A methionine sits midway along a strand of the target, a DUF4354 domain-containing protein from Pseudomonas, its long, flexible side chain standing out among smaller neighbours. That strand, the strands nearby and a short acidic stretch make up the site addressed here by a nanobody. All structures and outcomes are computed rather than measured, and each change in binding reflects how a structure prediction model rates that variant's interface.

Target sequence: MNFSSIIASITLSCITFTAHAKSLDHVIVVSTQKSAGTMSVGEKSAYTQSFEISLGNLKGRELDLAGYCLKAYGAEGKEYKLNTVDEVLTVGKLKVGAPVQGMAVFSSVDPGVHKPLMIKLSGVCK

Starting nanobody: QVQLQESGGGLVQAGGSLRLSCTVSGRTSSNFALGWFRQAAGKGREFVAAMRWKSGITYHTDSVKGRFTISKDSAKNTMYLQMNSLKPEDTAVYYCAHARRLKFPWSENSYANWGQGTQVTVSS

Predicted starting complex, target first:
């Protein structure tokens, strides 16, 4: 029995998991504000804001978009709900030098959703 | 096939009101949606309002918020657009549109079937 095989198995599992979780420093998100509106059901309503989103991969290996999601934040760490997003931004490979572009819509009862402080790609999608 | 019949357009003075109707006939899904779009002369078609039929979720663009109200009469398979406080900028051909499964209410590319349009003219 080889000690290298046992150690390599444990190390390989940890490396694989960690590497997948931390490779976003080379991914750029560009957002352009588009249409403002509202959505309503009964007496409840929320503001909506659409954005044209461009995702770019600047270097390194391809990113599998299926593991990621767009998030928008306002003041005090307020996260706005992603209401709707184009499939091109949610599936497939983001290849180096081949940006993808699509629409995303965020909603909130807070009018801050019209001008979020940040929109980013996240590996934590819950 | 789905057919859409718009009515209710016309000429009105600024500050006035009009009610547009869109009657849906033919076979569609239980999750269909209807939308109102408008096109001013020399401009692209823009989103006004939409409704998911079963859930009753409605969407409005900001420029018509508080002035336009979308509603339905399910027994008549008819959607309405009540337009109040009309402005000259609201002058356009208004189109009804239908989607079997609506993804982006505000995008014309989400709608597969379109009415012929009805002219709304708001004079100053």
């Amino acid at each position: 029995m080889n000690f290298s095989s046992i150690i390599a198995s444990i190390t390989l599992s940890c490396i694989t998991f960690t590497a997948h979780a931390k490779s976003l420093d080379h991914v750029i998100v560009v957002s352009t504000q588009k249409s403002a509106g509202t959505m309503s059901v009964g007496e409840k309503s929320a503001y909506t804001q659409s954005f044209e989103i461009s995702l770019g991969n600047l270097k390194g290996r391809e990113l599998d978009l299926a593991g990621y999601c767009l998030k928008a934040y306002g003041a005090e760490g307020k996260e706005y709900k992603l209401n709707t997003v184009d499939e091109v931004l949610t599936v497939g490979k983001l290849k180096v030098g081949a940006p993808v572009q699509g629409m995303a819509v965020f909603s909130s009862v807070d009018p801050g959703v019209h001008k979020p402080l940040m929109i980013k790609l996240s590996g934590v999608c819950k | 096939q789905v057919q859409l019949q718009e009515s209710g357009g016309g000429l009105v003075q600024a500050g006035g009101s009009l009610r547009l109707s869109c009657t849906v006939s033919g076979r569609t899904s239980s999750n269909f949606a209807l939308g109102w779009f408008r096109q001013a002369a020399g401009k692209g078609r823009e989103f006004v309002a939409a409704m998911r039929w079963k859930s009753g979720i409605t969407y409005h663009t900001d420029s018509v918020k508080g002035r336009f109200t979308i509603s339905k009469d399910s027994a008549k398979n008819t959607m309405y657009l009540q337009m109040n406080s009309l402005k000259p900028e609201d002058t356009a051909v208004y189109y009804c549109a239908h989607a079997r499964r609506l993804k982006f209410p505000w995008s014309e590319n989400s709608y597969a079937n379109w009415g012929q349009g009805t002219q709304v003219t708001v004079s100053s």

Residues are numbered sequentially along each chain, not by an antibody scheme. In the starting model, the nanobody's CDR2 and adjoining framework lie along the methionine's strand. Binder Thr58, His60 and Asp62 form backbone hydrogen bonds with target Ser40, Thr38 and Ala36, respectively, while binder Ile57, Tyr59 and Lys65 rest against target Val41, Met39 and Thr38. From CDR3, Phe104 covers target Thr84, Val85, Asp86 and Val105, and Trp106 also meets Val105. Each design is made from the best one so far, called the parent, and is compared with it.

Changing the binder's glycine 56 to isoleucine and isoleucine 57 to valine is predicted to weaken binding greatly. In the parent, Gly56 grazes target Ser40 and Ile57 lies against target Val41, whereas the variant cannot be placed on the target with confidence. A branched side chain at 56 may restrict the loop, and the shorter valine may cover Val41 less well, but the two effects cannot be separated. Neither substitution is kept.

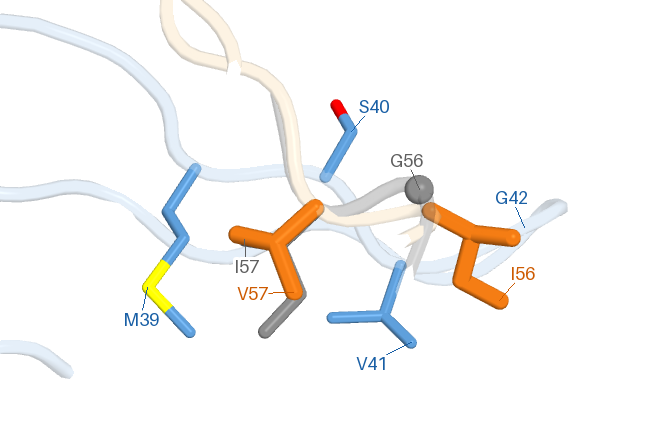
Glycine 56 to isoleucine and isoleucine 57 to valine, with old side chains in gray, new ones in orange, and target Met39, Ser40, Val41 and Gly42 in blue. Dashes in these pictures mark polar contacts in a single prediction; a bond that most other predictions lack is treated as absent in the text.

With tyrosine 59 to leucine, predicted affinity falls steeply. The parent's tyrosine lies against target Met39, and the leucine design has no dependable bound arrangement. Methionine pairs well with aromatic rings, whose broad faces suit its polarizable sulfur, so hydrophobic character alone may be insufficient here. Tyr59 stays.

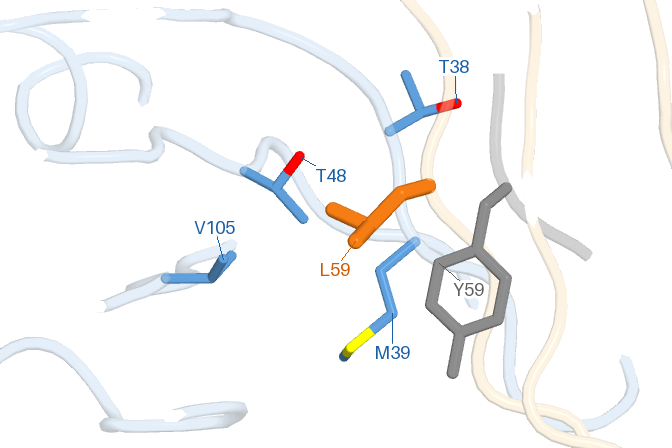
Tyrosine 59 to leucine, beside target Thr38, Met39, Thr48 and Val105.

In CDR3, leucine 102 to proline together with lysine 103 to arginine is predicted to impair binding severely. Leu102 has no lasting contact in the parent, and Lys103 only brushes the target from Thr84 to Glu87. The variant's position is uncertain, and these light contacts do little to explain why. Proline could distort the loop leading to binder Phe104, or arginine could fit poorly despite retaining the charge. The parent is unchanged.

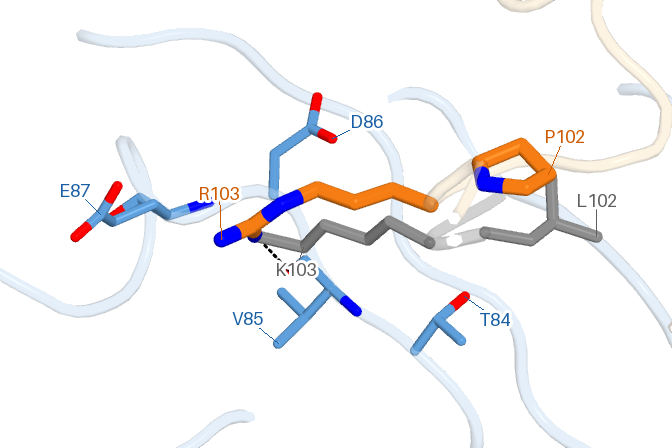
Leucine 102 to proline and lysine 103 to arginine, with target Thr84, Val85, Asp86 and Glu87.

Serine 55 to threonine leaves the modelled interaction about as strong as before. Either residue makes only glancing contact with target Val41, so the added methyl group probably has little to gain or disturb at this edge of the interface. The substitution is not carried forward.

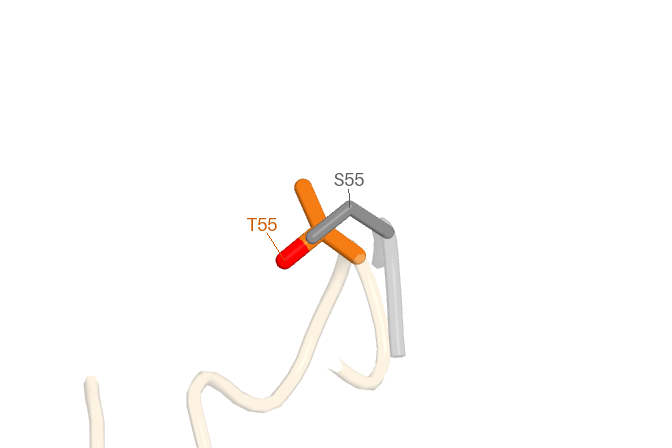
Serine 55 to threonine, with no target residue near enough to be drawn.

When glycine 56 to asparagine is paired with phenylalanine 104 to isoleucine, the predicted effect is strongly negative. The parent's Gly56 is only just in reach of target Ser40, but its Phe104 spans target Thr84, Val85, Asp86 and Val105. No reliable complex emerges for the variant. Loss of the ring is a plausible cause, although this design does not isolate it, and both substitutions are dropped.

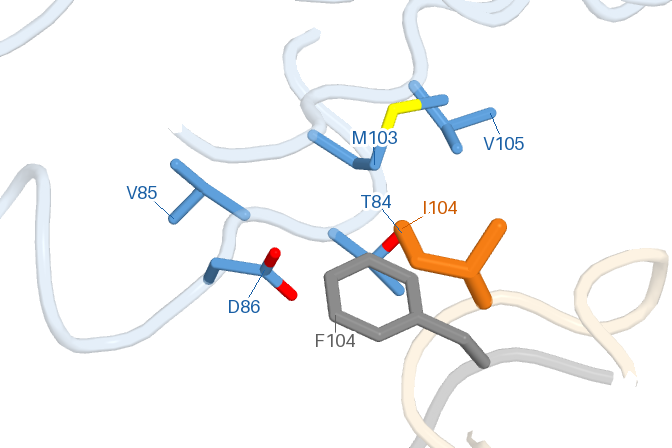
Phenylalanine 104 to isoleucine, among target Thr84, Val85, Asp86, Met103 and Val105.

Phenylalanine 104 to leucine, made alone, leaves the modelled interaction much weaker. The ring's contacts with target Thr84 through Asp86 and with Val105 give way to an ill-defined complex. Leucine is also hydrophobic, but it is smaller and lacks a flat face, which suggests that this patch selects for the ring's shape and reach. The parent keeps Phe104.

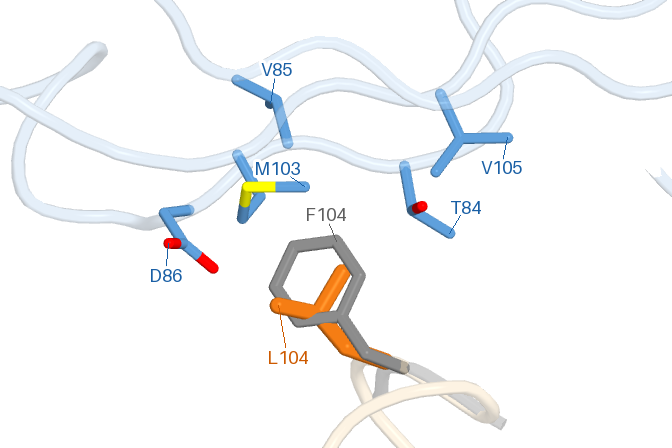
Phenylalanine 104 to leucine, shown with target Thr84, Val85, Asp86, Met103 and Val105.

Lysine 103 to threonine is predicted to weaken binding. Lysine merely skims target Thr84 through Glu87, yet with threonine the nanobody has no settled placement. Because target Asp86 and Glu87 are acidic, a long, positively charged side chain may contribute an attraction that needs no close packing. The lysine is retained.

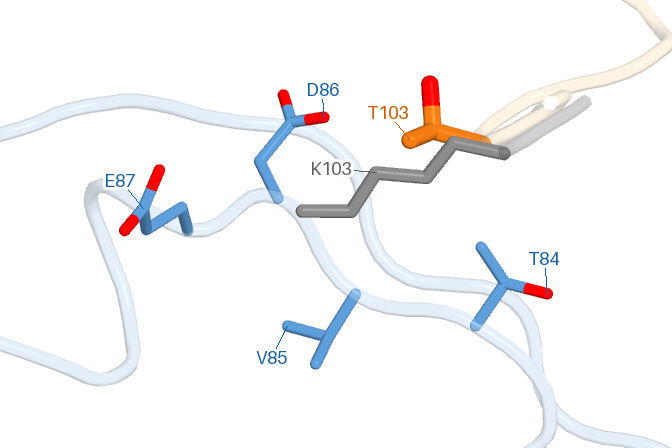
Lysine 103 to threonine, next to target Thr84, Val85, Asp86 and Glu87.

Predicted affinity holds roughly steady with threonine 58 to valine. Threonine makes two kinds of hydrogen bond to the backbone of target Ser40, one from its own backbone and one from its side chain. Valine, similar in shape but without a hydroxyl, preserves only the first. The main-chain pairing therefore seems to matter more than the hydroxyl. With no clear gain, the parent stands.

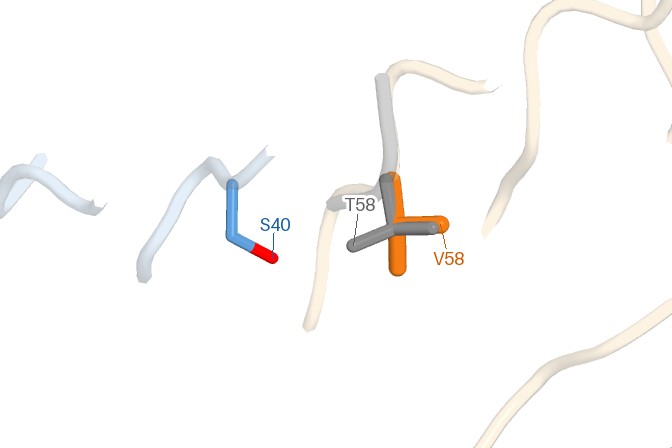
Threonine 58 to valine, beside target Ser40.

Tyrosine 59 to valine is predicted to impair binding greatly. Where the parent holds a ring against target Met39, the variant gives no trustworthy set of contacts. Valine is shorter than leucine and likewise aliphatic, and the two results together suggest that Met39 is better served by a large aromatic partner. The substitution is set aside.

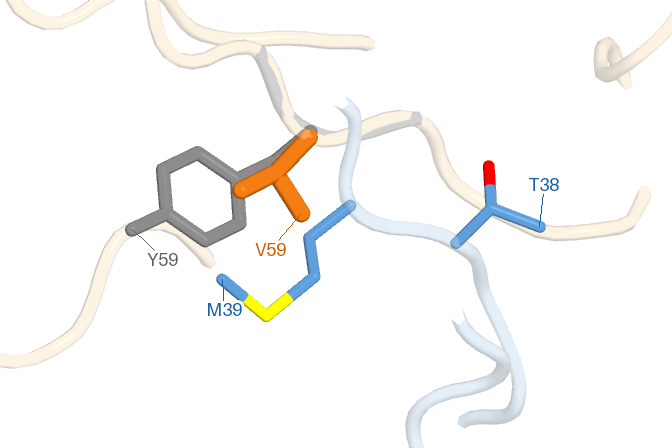
Tyrosine 59 to valine, overlaid on the parent's pose, with target Thr38 and Met39.

For lysine 103 to leucine combined with tryptophan 106 to glycine, the modelled interaction gets weaker. The design removes both the charge near target Asp86 and Glu87 and the ring that meets target Val105, and its bound position is unresolved. Either loss could contribute, as could the flexibility that glycine adds to CDR3. Neither change is adopted.

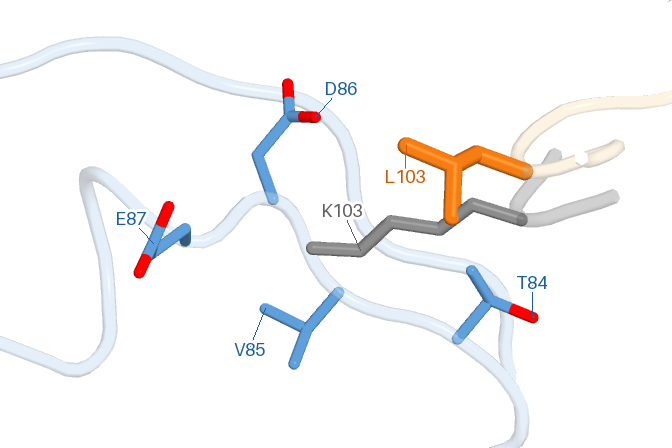
Lysine 103 to leucine, near target Thr84, Val85, Asp86 and Glu87.

A design carrying isoleucine 57 to phenylalanine and phenylalanine 104 to leucine shows a large fall in predicted affinity. The parent's contacts, from Ile57 to target Val41 and from Phe104 to the patch around target Val85, have no reliable counterparts in the variant. Leucine at 104 is already very costly alone, so little can be said of phenylalanine at 57 except that it does not compensate. The parent remains as it is.

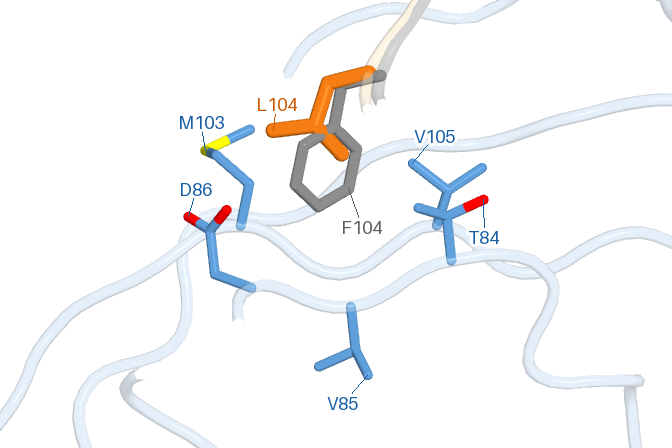
Phenylalanine 104 to leucine, overlaid on the parent's pose, with target Thr84, Val85, Asp86, Met103 and Val105.

The predicted effect of lysine 103 to tyrosine is sharply negative. Lysine's light contact with target Thr84 through Glu87 is replaced by no well-defined arrangement. Tyrosine, like threonine, removes the charge, and its rigid bulk may be an additional burden. Charge may not be the only requirement, since the arginine design also fares badly, albeit alongside a proline substitution. Lys103 stays.

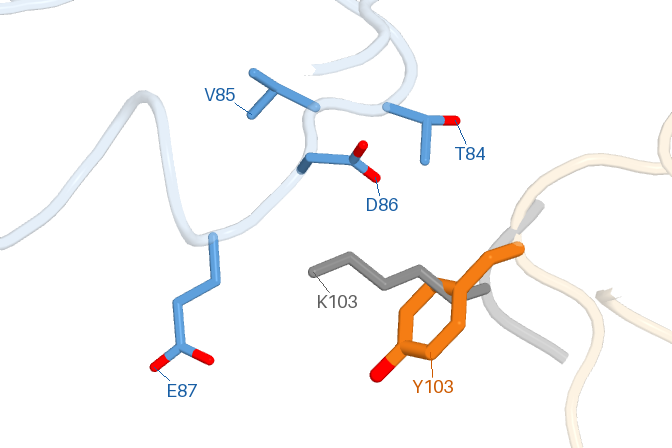
Lysine 103 to tyrosine, alongside target Thr84, Val85, Asp86 and Glu87.

Glycine 56 to glutamine with tryptophan 106 to phenylalanine is predicted to improve binding. Gln56 grazes target Ser40 much as glycine does. At 106, the tryptophan leans on target Val105, whereas the smaller ring settles against target Ser35 and Thr48. Elsewhere, binder Lys103 gains a salt bridge with target Asp86, and binder Thr58 loses its side-chain hydrogen bond to Ser40. The contacts suggest that a smaller ring lets CDR3 seat better, but neither substitution is tested alone. Both enter the new parent.

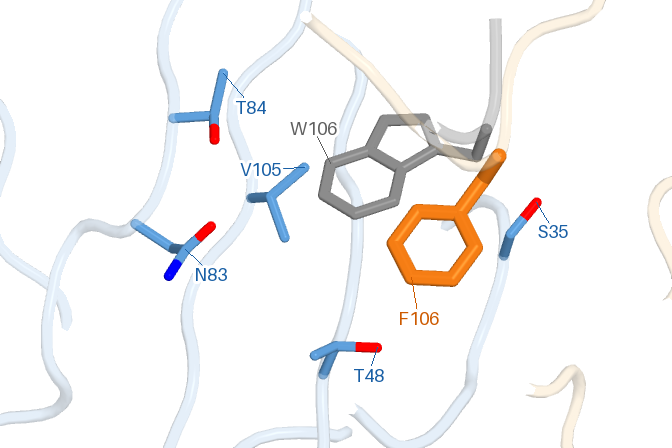
Tryptophan 106 to phenylalanine, with target Ser35, Thr48, Asn83, Thr84 and Val105.

On changing serine 107 to leucine, predicted affinity rises. Neither residue makes a persistent contact with the target, so direct packing does not explain the gain. The neighbours do change: binder Lys103 now rests on target Thr84, and Phe106 adds contacts with target Ser50 and Met103. Leucine may act indirectly, favoring a loop shape that presents these side chains more closely. This design becomes the parent.

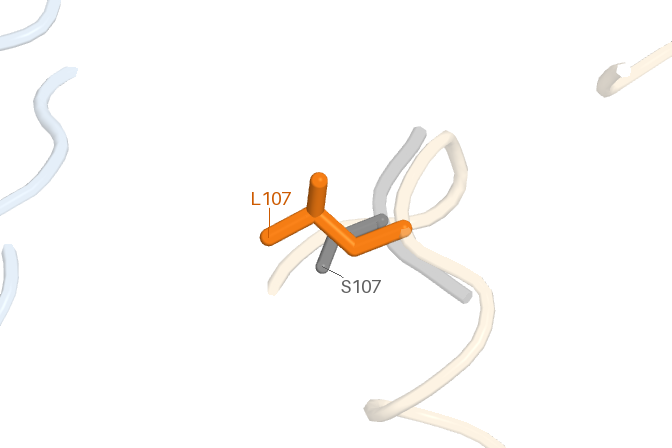
Serine 107 to leucine, with no target residue close enough to appear.

Proline 105 to tyrosine together with phenylalanine 106 to histidine is predicted to strengthen binding. Pro105 has no stable contact, whereas Tyr105 both lies against target Thr48 and hydrogen bonds to it. The parent's Phe106 touches target Ser35, Ser50, Met103 and Val105. His106 gives up the two hydrophobic partners, keeps both serines and forms a hydrogen bond with Ser50. Rings bearing polar groups plausibly suit this hydroxyl-rich surface, though the share of each substitution is unknown. Both are kept.

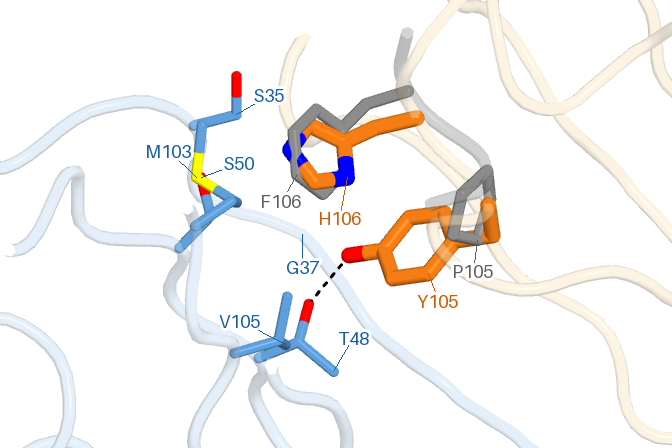
Proline 105 to tyrosine and phenylalanine 106 to histidine, with target Ser35, Gly37, Thr48, Ser50, Met103 and Val105.

This design is the best overall, and it is predicted to bind far more strongly than the starting nanobody. It differs from the start by Gln56, Tyr105, His106 and Leu107, and its interface is modelled with confidence.

Final nanobody: QVQLQESGGGLVQAGGSLRLSCTVSGRTSSNFALGWFRQAAGKGREFVAAMRWKSQITYHTDSVKGRFTISKDSAKNTMYLQMNSLKPEDTAVYYCAHARRLKFYHLENSYANWGQGTQVTVSS

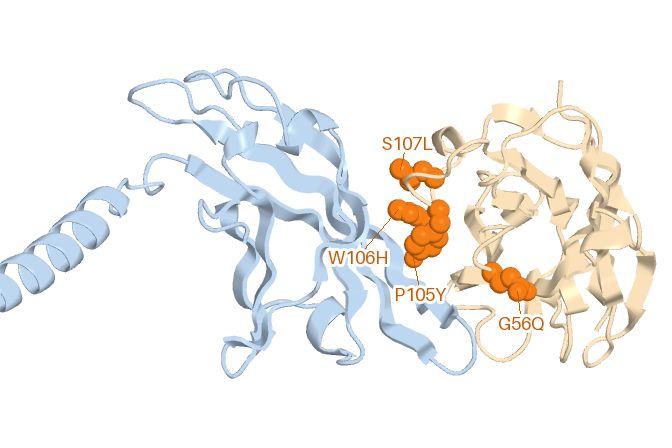
The whole final complex, with the target in pale blue, the binder in pale orange and the side chains that differ from the start as orange spheres.

Against this target, the predictions favor a binder that pairs its backbone with the Met39 strand and covers the neighbouring surface with rings. In the final model, binder residues 58 and 60 supply the backbone bonds to target Ser40 and Thr38, with Ile57 against target Val41 and Asp62 against target Ala36. Valine is tolerated at binder position 58, as is threonine at 55. The clearest side-chain preferences are for Tyr59 on target Met39 and for Phe104 across target Thr84, Val85, Asp86, Met103 and Val105. Smaller aliphatic replacements are to be avoided at both.

At binder position 103 the predictions favor lysine, which lies near the acidic stretch and, in the final model, rests on target Thr84 and hydrogen bonds to the backbone of Val85. Every design that replaces it loses predicted affinity. At binder positions 105 and 106 they favor the pairing of tyrosine and histidine, rings that can both pack and hydrogen bond among target Ser35, Thr48 and Ser50, with leucine beside them at 107, where it appears to help without a steady contact of its own.